# Shaping a minibinder for a CheW-like domain-containing protein

The target is a CheW-like domain-containing protein, or possibly one domain of it: MQAEVKSNDQEVKHAQFSEFVSFTVAGQAFCLKITQIREIRRWSPVTILPHAPSDVLGVMNLRGAVIPIYDLSARFGLETTEASERNVVIVVSSAGKPVGLLAESVSEIISINPEEIQETPPVDSRNTKEYIQGIISHDETMVRIINLDAVISVPEQVL

The starting binder is: PDDEDDERELLRLFLKFFRKYRENGGDEDKAFDIYWKLLELYREKGVSPEKAFEYFESYFERLREAA

Predicted complex (target, then binder):
């Protein structure tokens, strides 16, 4: 009677899905595993750091900790983001320390089978090859999986 | 299990709700304001993720009726 919940599907599919949070940067879809995210905050003005790289917007006080806020659009070589109260900061952990990533908005949580993750194309028009570890097709949209460690590392040009 | 796991669970619950809420024309800013308020409640009073989400769902029903 109420077998409309299909039990035969469970016998075939024991998918080990990973959950990703998708968001937009410069009008494009990106994502991170939810396990990499500590929280999502509303944007608030940062304290500017003299001599910081151009893709570091400044620092923000997060419950007593001073954390750097990165401009992902600038890091990816895209147009610089004009931050506003409608934007969000995705707080992640890097080497045990919290770091903020400015995003235009958060979209949704996506459950993805790891086998669905595709390699980043060899030619990258946005110079994002080293910052992207894979792509996912979701609802006919390409969603780019961020290589968090690469994004948070200081580029070599600082030398 | 630590506080990061609980906060992550609250975020997961919120985002699953948020997708449907937005698809139905819900006000995204209001949803996030409530999420942030629930996160503060968790941090200050230790409300479990499930209980915090119950408060959020009740608020969602009021948000749709207030329109």
């Amino acid at each position: 009677m109420q077998a409309e919940v299909k039990s035969n599907d469970q016998e075939v599919k024991h998918a080990q899905f990973s959950e990703f949070v998708s968001f937009t940067v410069a009008g494009q879809a990106f994502c991170l595993k939810i396990t990499q995210i500590r929280e999502i905050r509303r944007w608030s003005p940062v304290t500017i750091l003299p001599h910081a790289p151009s893709d570091v917007l400044g620092v923000m006080n997060l419950r007593g900790a001073v954390i750097p806020i990165y401009d992902l659009s600038a890091r990816f070589g895209l147009e610089t983001t004009e931050a506003s109260e409608r934007n969000v900061v995705i707080v992640v952990s890097s080497a045990g320390k919290p770091v903020g990533l400015l995003a235009e908005s958060v979209s949704e949580i996506i459950s993805i089978n790891p086998e669905e993750i595709q390699e980043t194309p060899p030619v990258d028009s946005r110079n994002t090859k080293e910052y992207i570890q894979g792509i996912i097709s979701h609802d006919e949209t390409m969603v780019r999986i961020i290589n968090l460690d690469a994004v948070i590392s200081v580029p070599e040009q600082v030398l | 299990p630590d506080d990061e796991d609980d906060e992550r669970e609250l975020l997961r619950l919120f985002l699953k709700f948020f997708r449907k809420y937005r698809e139905n024309g819900g006000d995204e800013d209001k949803a996030f304001d409530i999420y942030w308020k629930l996160l503060e409640l968790y941090r200050e009073k230790g409300v479990s993720p499930e209980k915090a989400f119950e408060y959020f769902e009740s608020y969602f029903e009021r948000l749709r009726e207030a329109a």

All structures and binding effects described here are computed predictions, not measurements.

## 1. What do L15I, R19H and R22Y do to the starting binder?

The design ranks far lower, so the start remains the baseline. On the binder's first helix, L15 rests against target V21 and I109, R19 forms a salt bridge with target E108, and R22 hydrogen-bonds to the backbone of target S107. Reshaping the leucine and removing both arginines may undermine all these contacts, but the variant cannot be placed reliably on the target.

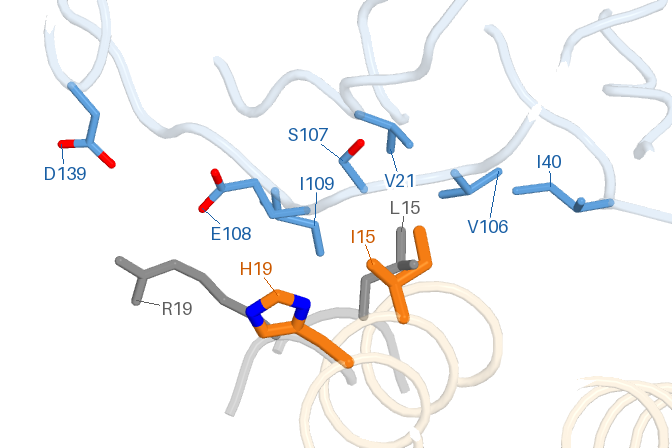
L15I and R19H near target V21, E108 and I109, with old side chains in gray, new ones in orange and target residues in blue. Dashes in these pictures mark polar contacts in a single prediction; some don't hold up in repeat predictions, and the text doesn't count them.

## 2. How do E4S, R12Q and Y35T fare?

They rank far lower, with no dependable binding position. The baseline has salt bridges from binder E4 to target R38 and from binder R12 to target E19, which neutral serine and glutamine cannot make. Binder Y35 only grazes target I40, though a helix-unfriendly threonine there could also hurt.

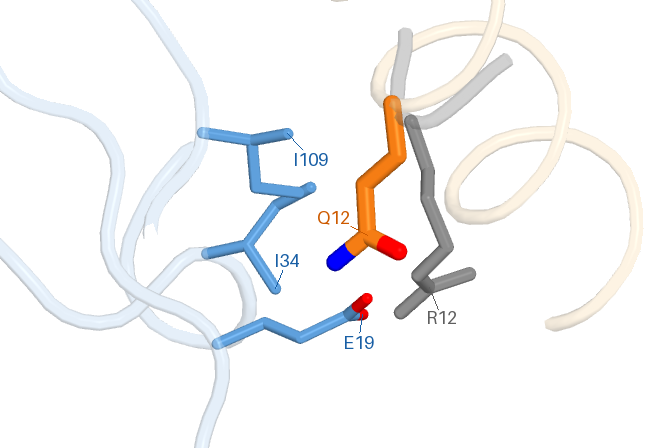
R12Q, overlaid on the earlier design's pose, near target E19, I34 and I109.

## 3. What happens with L11Q, R19Y and F32K?

The modelled interaction gets much weaker, and its geometry becomes uncertain. Binder L11 ordinarily covers target I34 and I40, while binder F32 meets target V106. Polar replacements probably suit these oily surfaces poorly, and tyrosine lacks the charge to pair with target E108.

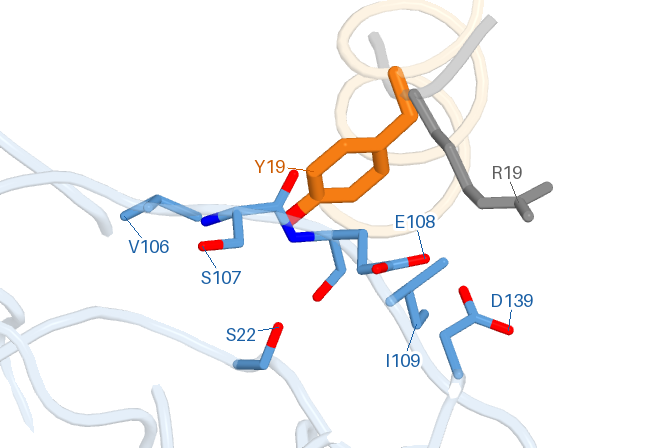
R19Y, superimposed on the earlier pose, near target S107, E108 and I109.

## 4. Where do R8Q, R12A and F32A lead?

This variant ranks far below the baseline and finds no convincing placement. Binder R8 lies against target I34 and T35 in the baseline, hydrogen-bonding to their backbone. Glutamine may not reach as far, while the alanines remove the side chains that meet target E19, I109 and V106.

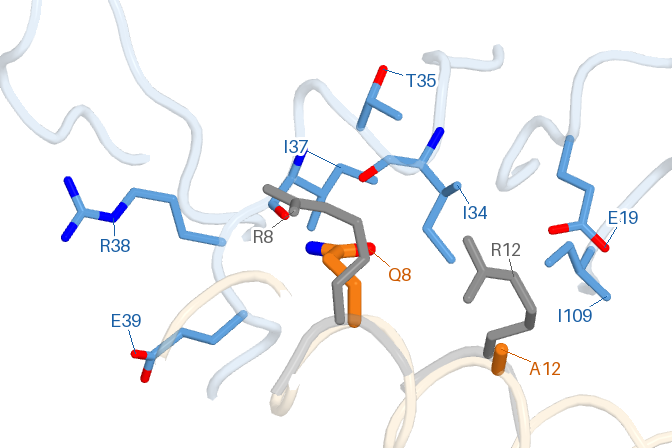
R8Q and R12A, overlaid on the earlier pose, near target E19, I34 and T35.

## 5. What comes of W36Y, F53I and A67Q?

The design ranks higher and becomes the baseline. On helix 2, binder W36 hydrogen-bonds to the backbone of target I40; Y36 bonds to that of target R42 instead, still leaning on neighboring R41. Binder L15, L18's predecessor F18, and R22 gain contacts with target V106, while binder E4 loses its salt bridge. The smaller ring may let the binder settle differently, though the other two substitutions, both off the interface, could contribute.

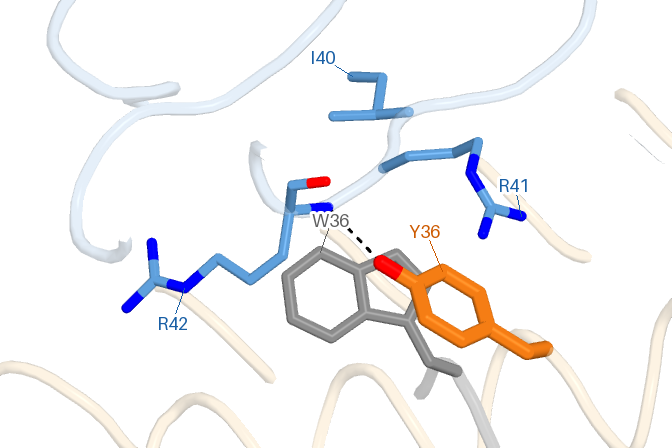
W36Y beside target I40, R41 and R42.

## 6. How does the binder respond to R12M, L15I and E28Q?

It ranks lower. Binder M12 and I15 keep hydrophobic contact around target I109, and binder Q28 finds the backbone of target E85 and R86. However, the salt bridges from binder R12 to target E19 and binder E28 to target R42 disappear, which may outweigh the new contacts.

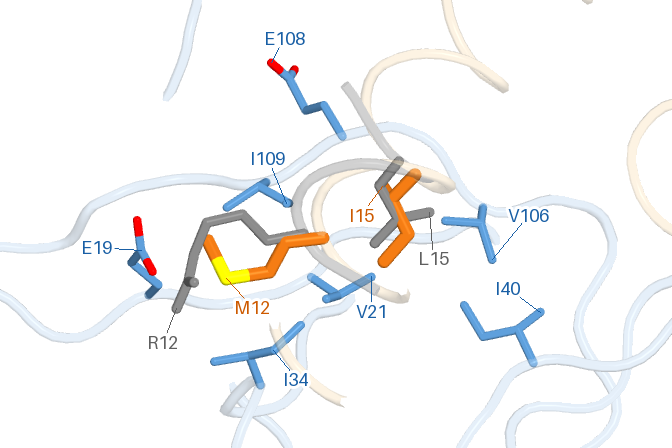
L15I and R12M near target E19, V21, I34 and I109.

## 7. What is the effect of F18L, D29M and F32V?

The modelled interaction gets stronger, and all three carry forward. Binder M29 trades aspartate's salt bridge with target R42 for a backbone hydrogen bond to it and packing against target R42, R86 and V88. Binder D33 picks up the charge pairing, while the smaller L18 and V32 touch less of the target. Methionine plausibly suits the valine and the arginines' hydrocarbon stems, but its contribution is not isolated.

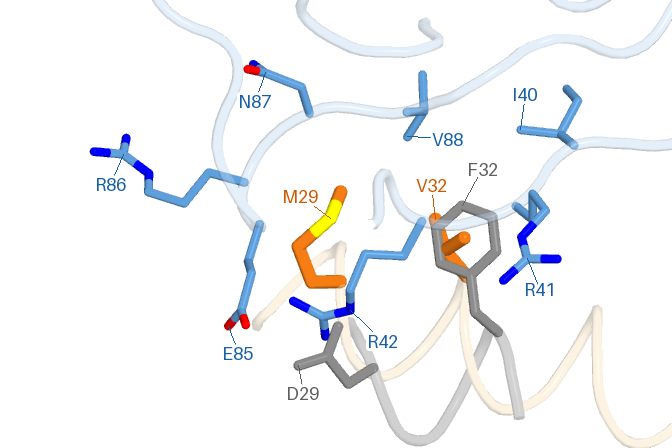
F32V and D29M near target R41, R42, R86 and V88.

## 8. How do R12Y, Y36F and R43D compare with the baseline?

They rank far lower and yield no trustworthy pose. Phenylalanine lacks the hydroxyl with which binder Y36 now hydrogen-bonds to target E39 and R63. Replacing the binder's arginines also removes the charged partners of target E19 and E39, and aspartate may repel the latter.

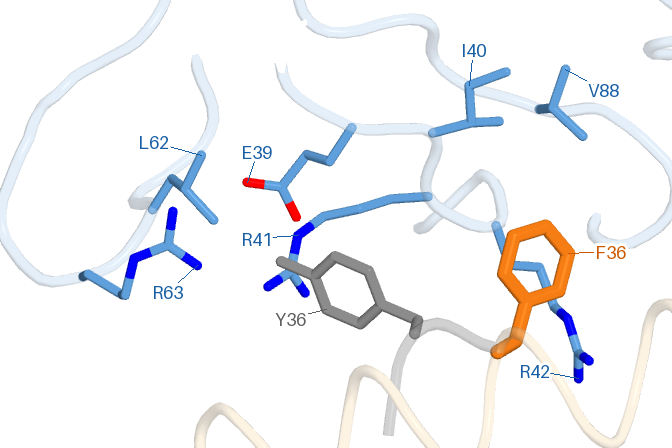
Y36F near target E39, R41 and R63.

## 9. What about R22E, E28D and R43L?

The predicted interaction weakens sharply, leaving the binder's placement unresolved. Glutamate cannot donate the hydrogen bonds that binder R22 gives to the backbone of target V106 and S107, nor can leucine replace binder R43's salt bridge with target E39. Binder E28 only skims the target, so shortening it seems a less likely cause.

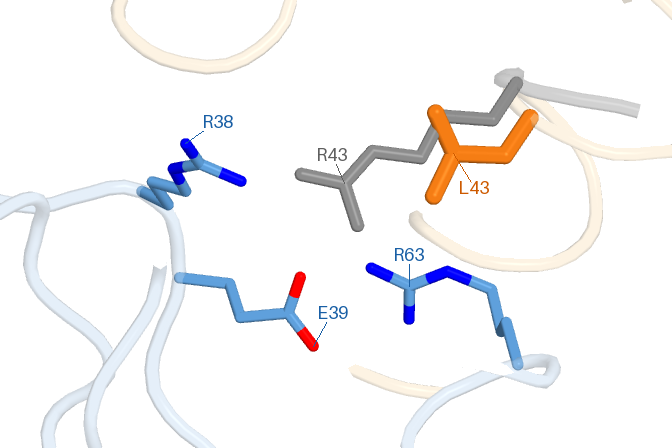
R43L near target R38, E39 and R63.

## 10. What do F14Y and L15F change?

The design ranks far lower. Binder Y14 makes fuller contact with target V106, and binder F15 spreads beyond target V21 and I109 onto I40 and the V106–E108 stretch. Binder R19 loses its contact with target E108. The contacts alone do not explain so large a drop, though the bulkier rings may fit awkwardly.

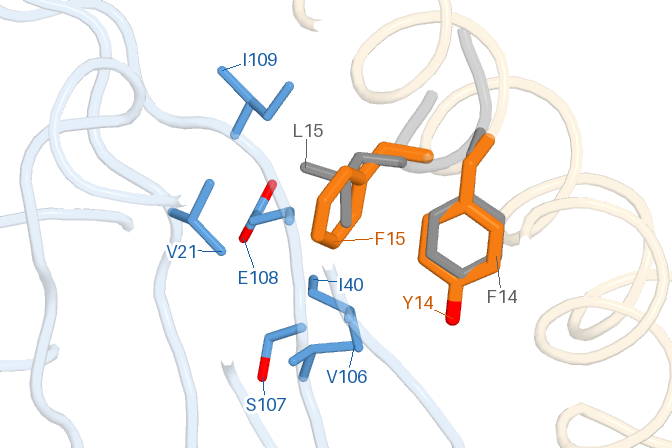
L15F and F14Y near target V21, V106 and I109.

## 11. Where do R8L, R19K, M29Y and K30W rank?

They rank lower than the baseline. Binder L8 still meets target I34 and T35, binder K19 gains a salt bridge with target E108, and binder W30 makes no lasting contact. Binder Y29 reaches target E85 but leaves V88, while binder Y36 loses its hydrogen bonds to target E39 and R63. These losses on helix 2 may outweigh the gains.

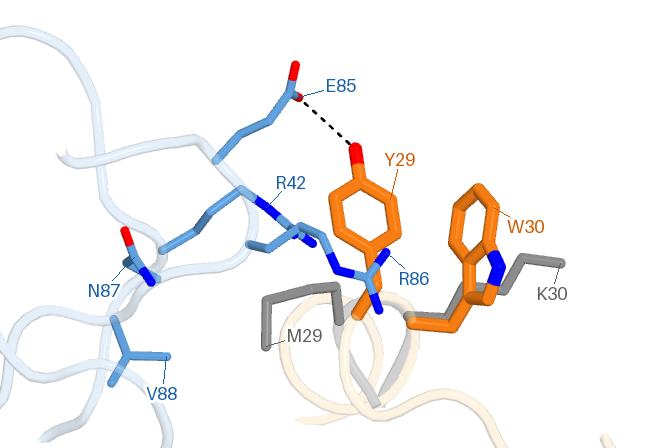
M29Y and K30W near target R42, E85, R86 and V88.

## 12. What happens when F14Y is paired with L15N?

The modelled interaction gets much weaker, and no reliable arrangement emerges. Asparagine puts a short polar group where binder L15 meets target V21 and I109, probably a poor match for that hydrophobic patch. F14Y is also present in trial 10, however, so it may share the blame in both.

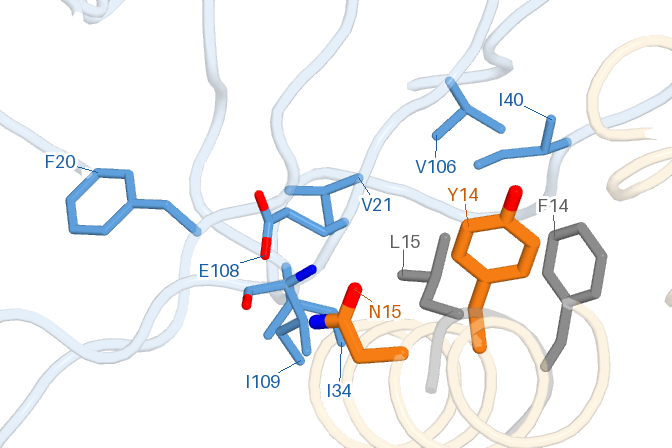
L15N and F14Y, overlaid on the earlier pose, near target V21, V106 and I109.

## 13. What follows from R19K and R62K?

This pair ranks higher and joins the baseline. Binder K19 keeps arginine's contact with target E108 and adds a salt bridge, while binder position 62, on helix 3, stays off the interface. Lysine may place its charge more comfortably, although arginine makes the same bridge in other designs, so the explanation is tentative.

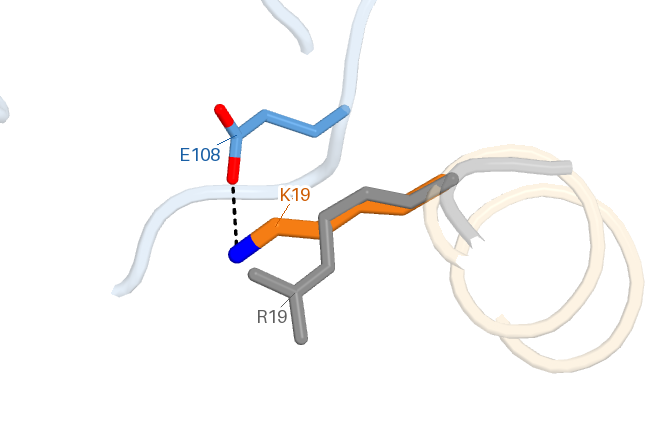
R19K beside target E108.

## 14. How do K20E and V32I turn out?

The ranking is essentially unchanged, and the baseline stays. Binder position 20 has no steady target contact with either charge. The larger binder I32 touches target R42 as well as R41, but binder M29 loses target V88, perhaps an even trade.

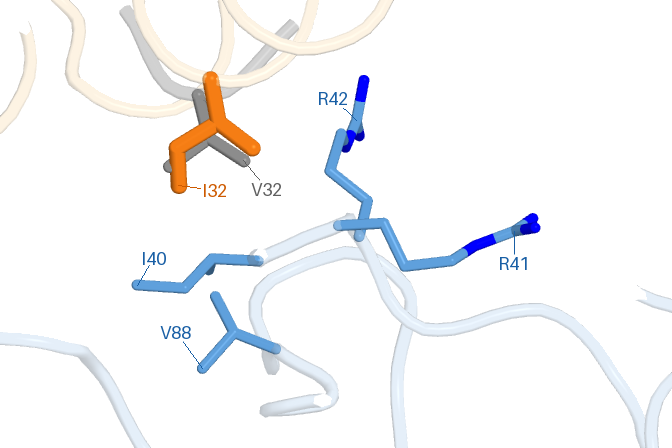
V32I near target R41, R42 and V88.

## 15. What do D3R, E40Q, E44R and P49I bring?

The modelled interaction gets stronger, making this the new baseline. Of the four binder positions, only 40 gains a steady contact: Q40 lies against target R63 and hydrogen-bonds to it. That is a plausible source of the gain, but the substitutions also make the binder considerably less negative, and their effects cannot be separated.

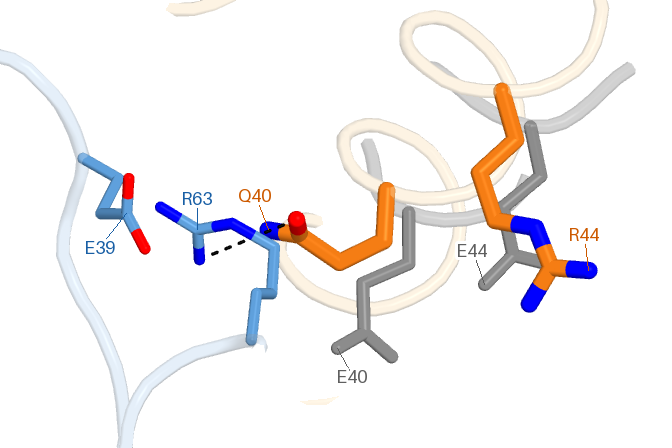
E40Q and E44R near target E39 and R63.

## 16. How does the design do with R8S, R12K, L18W and K19R?

It ranks far lower. Binder S8 hardly reaches target I34 and T35, although binder K12 and R19 preserve the salt bridges to target E19 and E108. Binder W18 settles on target V106 as binder L15 leaves it, and binder D27 loses its bridge to target R86. Looser packing at position 8 and crowding by tryptophan could both matter.

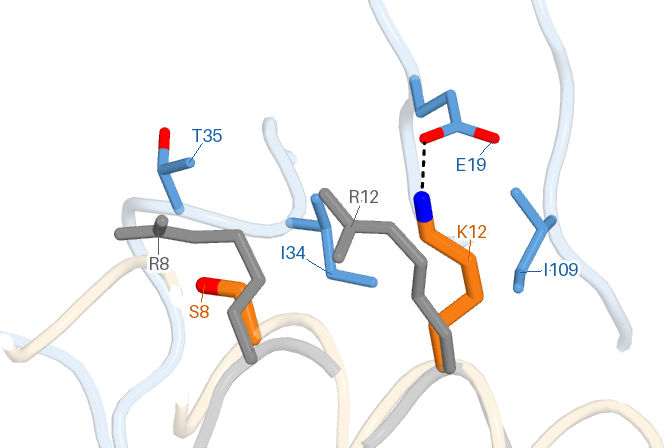
R12K and R8S near target E19, I34, T35 and I109.

## 17. What results from L15A, R22M and E28Q?

The modelled interaction gets weaker. Binder A15 keeps target I109 but loses V21 and V106, and binder M22 cannot make arginine's hydrogen bonds to the target backbone. Binder Q28 adds its own bond to the backbone of target V106, apparently too little compensation.

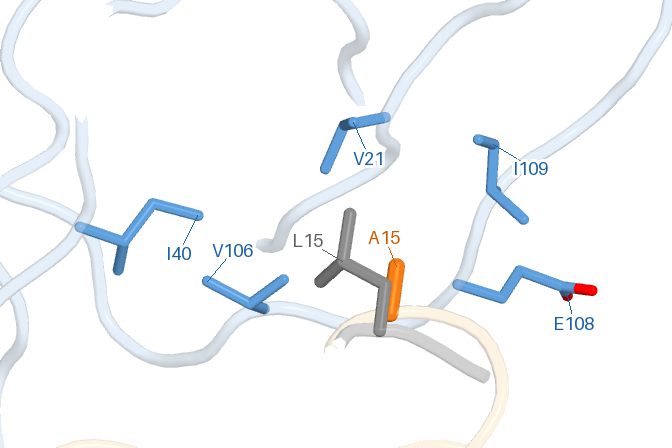
L15A near target V21, V106 and I109.

## 18. How do E4D, R12K, L15K and D33N perform?

The variant ranks far lower and has no well-defined pose. Binder K15 would bring a charge into the hydrophobic patch of target V21, V106 and I109, a likely penalty. Binder N33 also cannot keep the salt bridge to target R42, whereas the other two substitutions conserve charge.

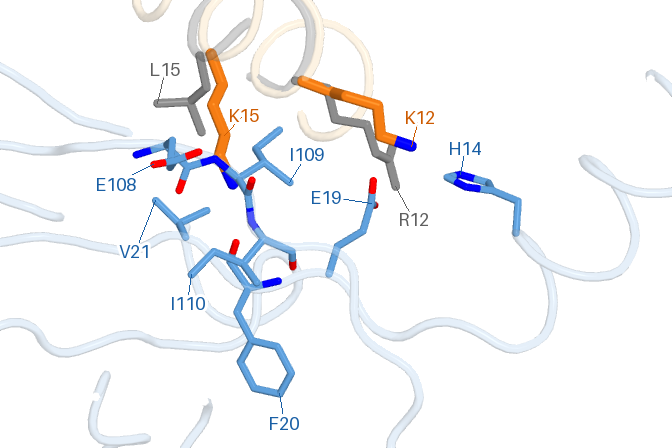
L15K and R12K, superimposed on the earlier pose, near target E19, V21 and I109.

## 19. What do E4D, D27K, M29R and V32Y do together?

The modelled interaction gets much weaker. Binder D4 stays off the interface, K27 gives up the salt bridge to target R86, and binder R29 puts a positive charge beside target R42. Binder Y32 reaches target I40, R42 and V88, but binder D33, Y35 and Y36 each lose a contact. Repulsion and crowding are both plausible causes.

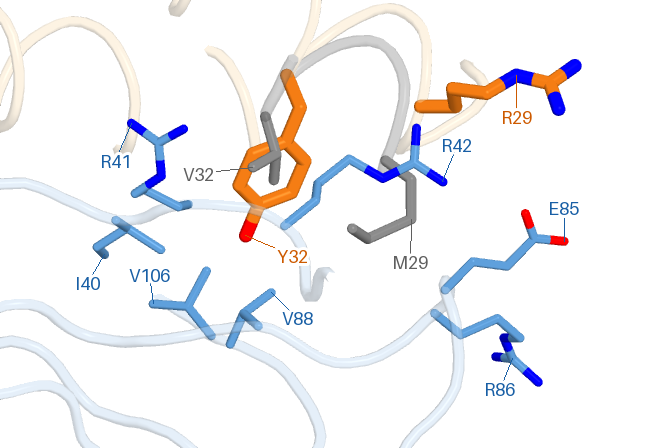
V32Y and M29R near target I40, R42, R86 and V88.

## What does this target want from a binder?

The best design comes from trial 15 and ranks far higher than the start. It carries D3R, F18L, R19K, D29M, F32V, W36Y, E40Q, E44R, P49I, F53I, R62K and A67Q.

Its sequence is: PDREDDERELLRLFLKFLKKYRENGGDEMKAVDIYYKLLQLYRRKGVSIEKAIEYFESYFEKLREAQ

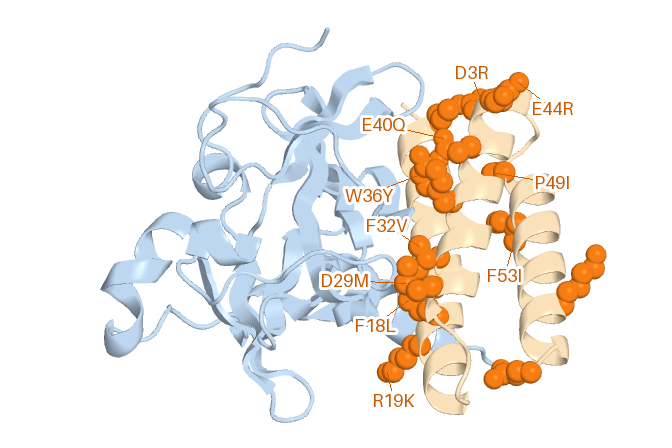
The final complex, with the target in pale blue, the binder in pale orange and side chains that differ from the start as orange spheres.

On helix 1, the predictions favor medium-sized hydrophobic side chains: binder L11 against target I34, I37 and I40, and binder L15 against target V21, V106 and I109. Long, positive side chains flank them. Binder R8 covers target I34 and T35, binder R12 and K19 pair with target E19 and E108, and binder R22 hydrogen-bonds to the backbone of target V106 and S107.

In and just before helix 2, they favor acids at binder positions 27 and 33 for target R86 and R42, with a flexible, nonpolar M29 between them and a compact valine or isoleucine at 32. Binder Y35 covers target I40, binder Y36 and R43 offer target E39 a hydrogen bond and a salt bridge, and binder Q40 offers its amide to target R63.

Designs rank lower when they replace binder R8, R12, L15 or R22, lose R43, or bring positive charge toward target R42 and R86. Because every trial combines substitutions, these preferences for single positions remain inferences.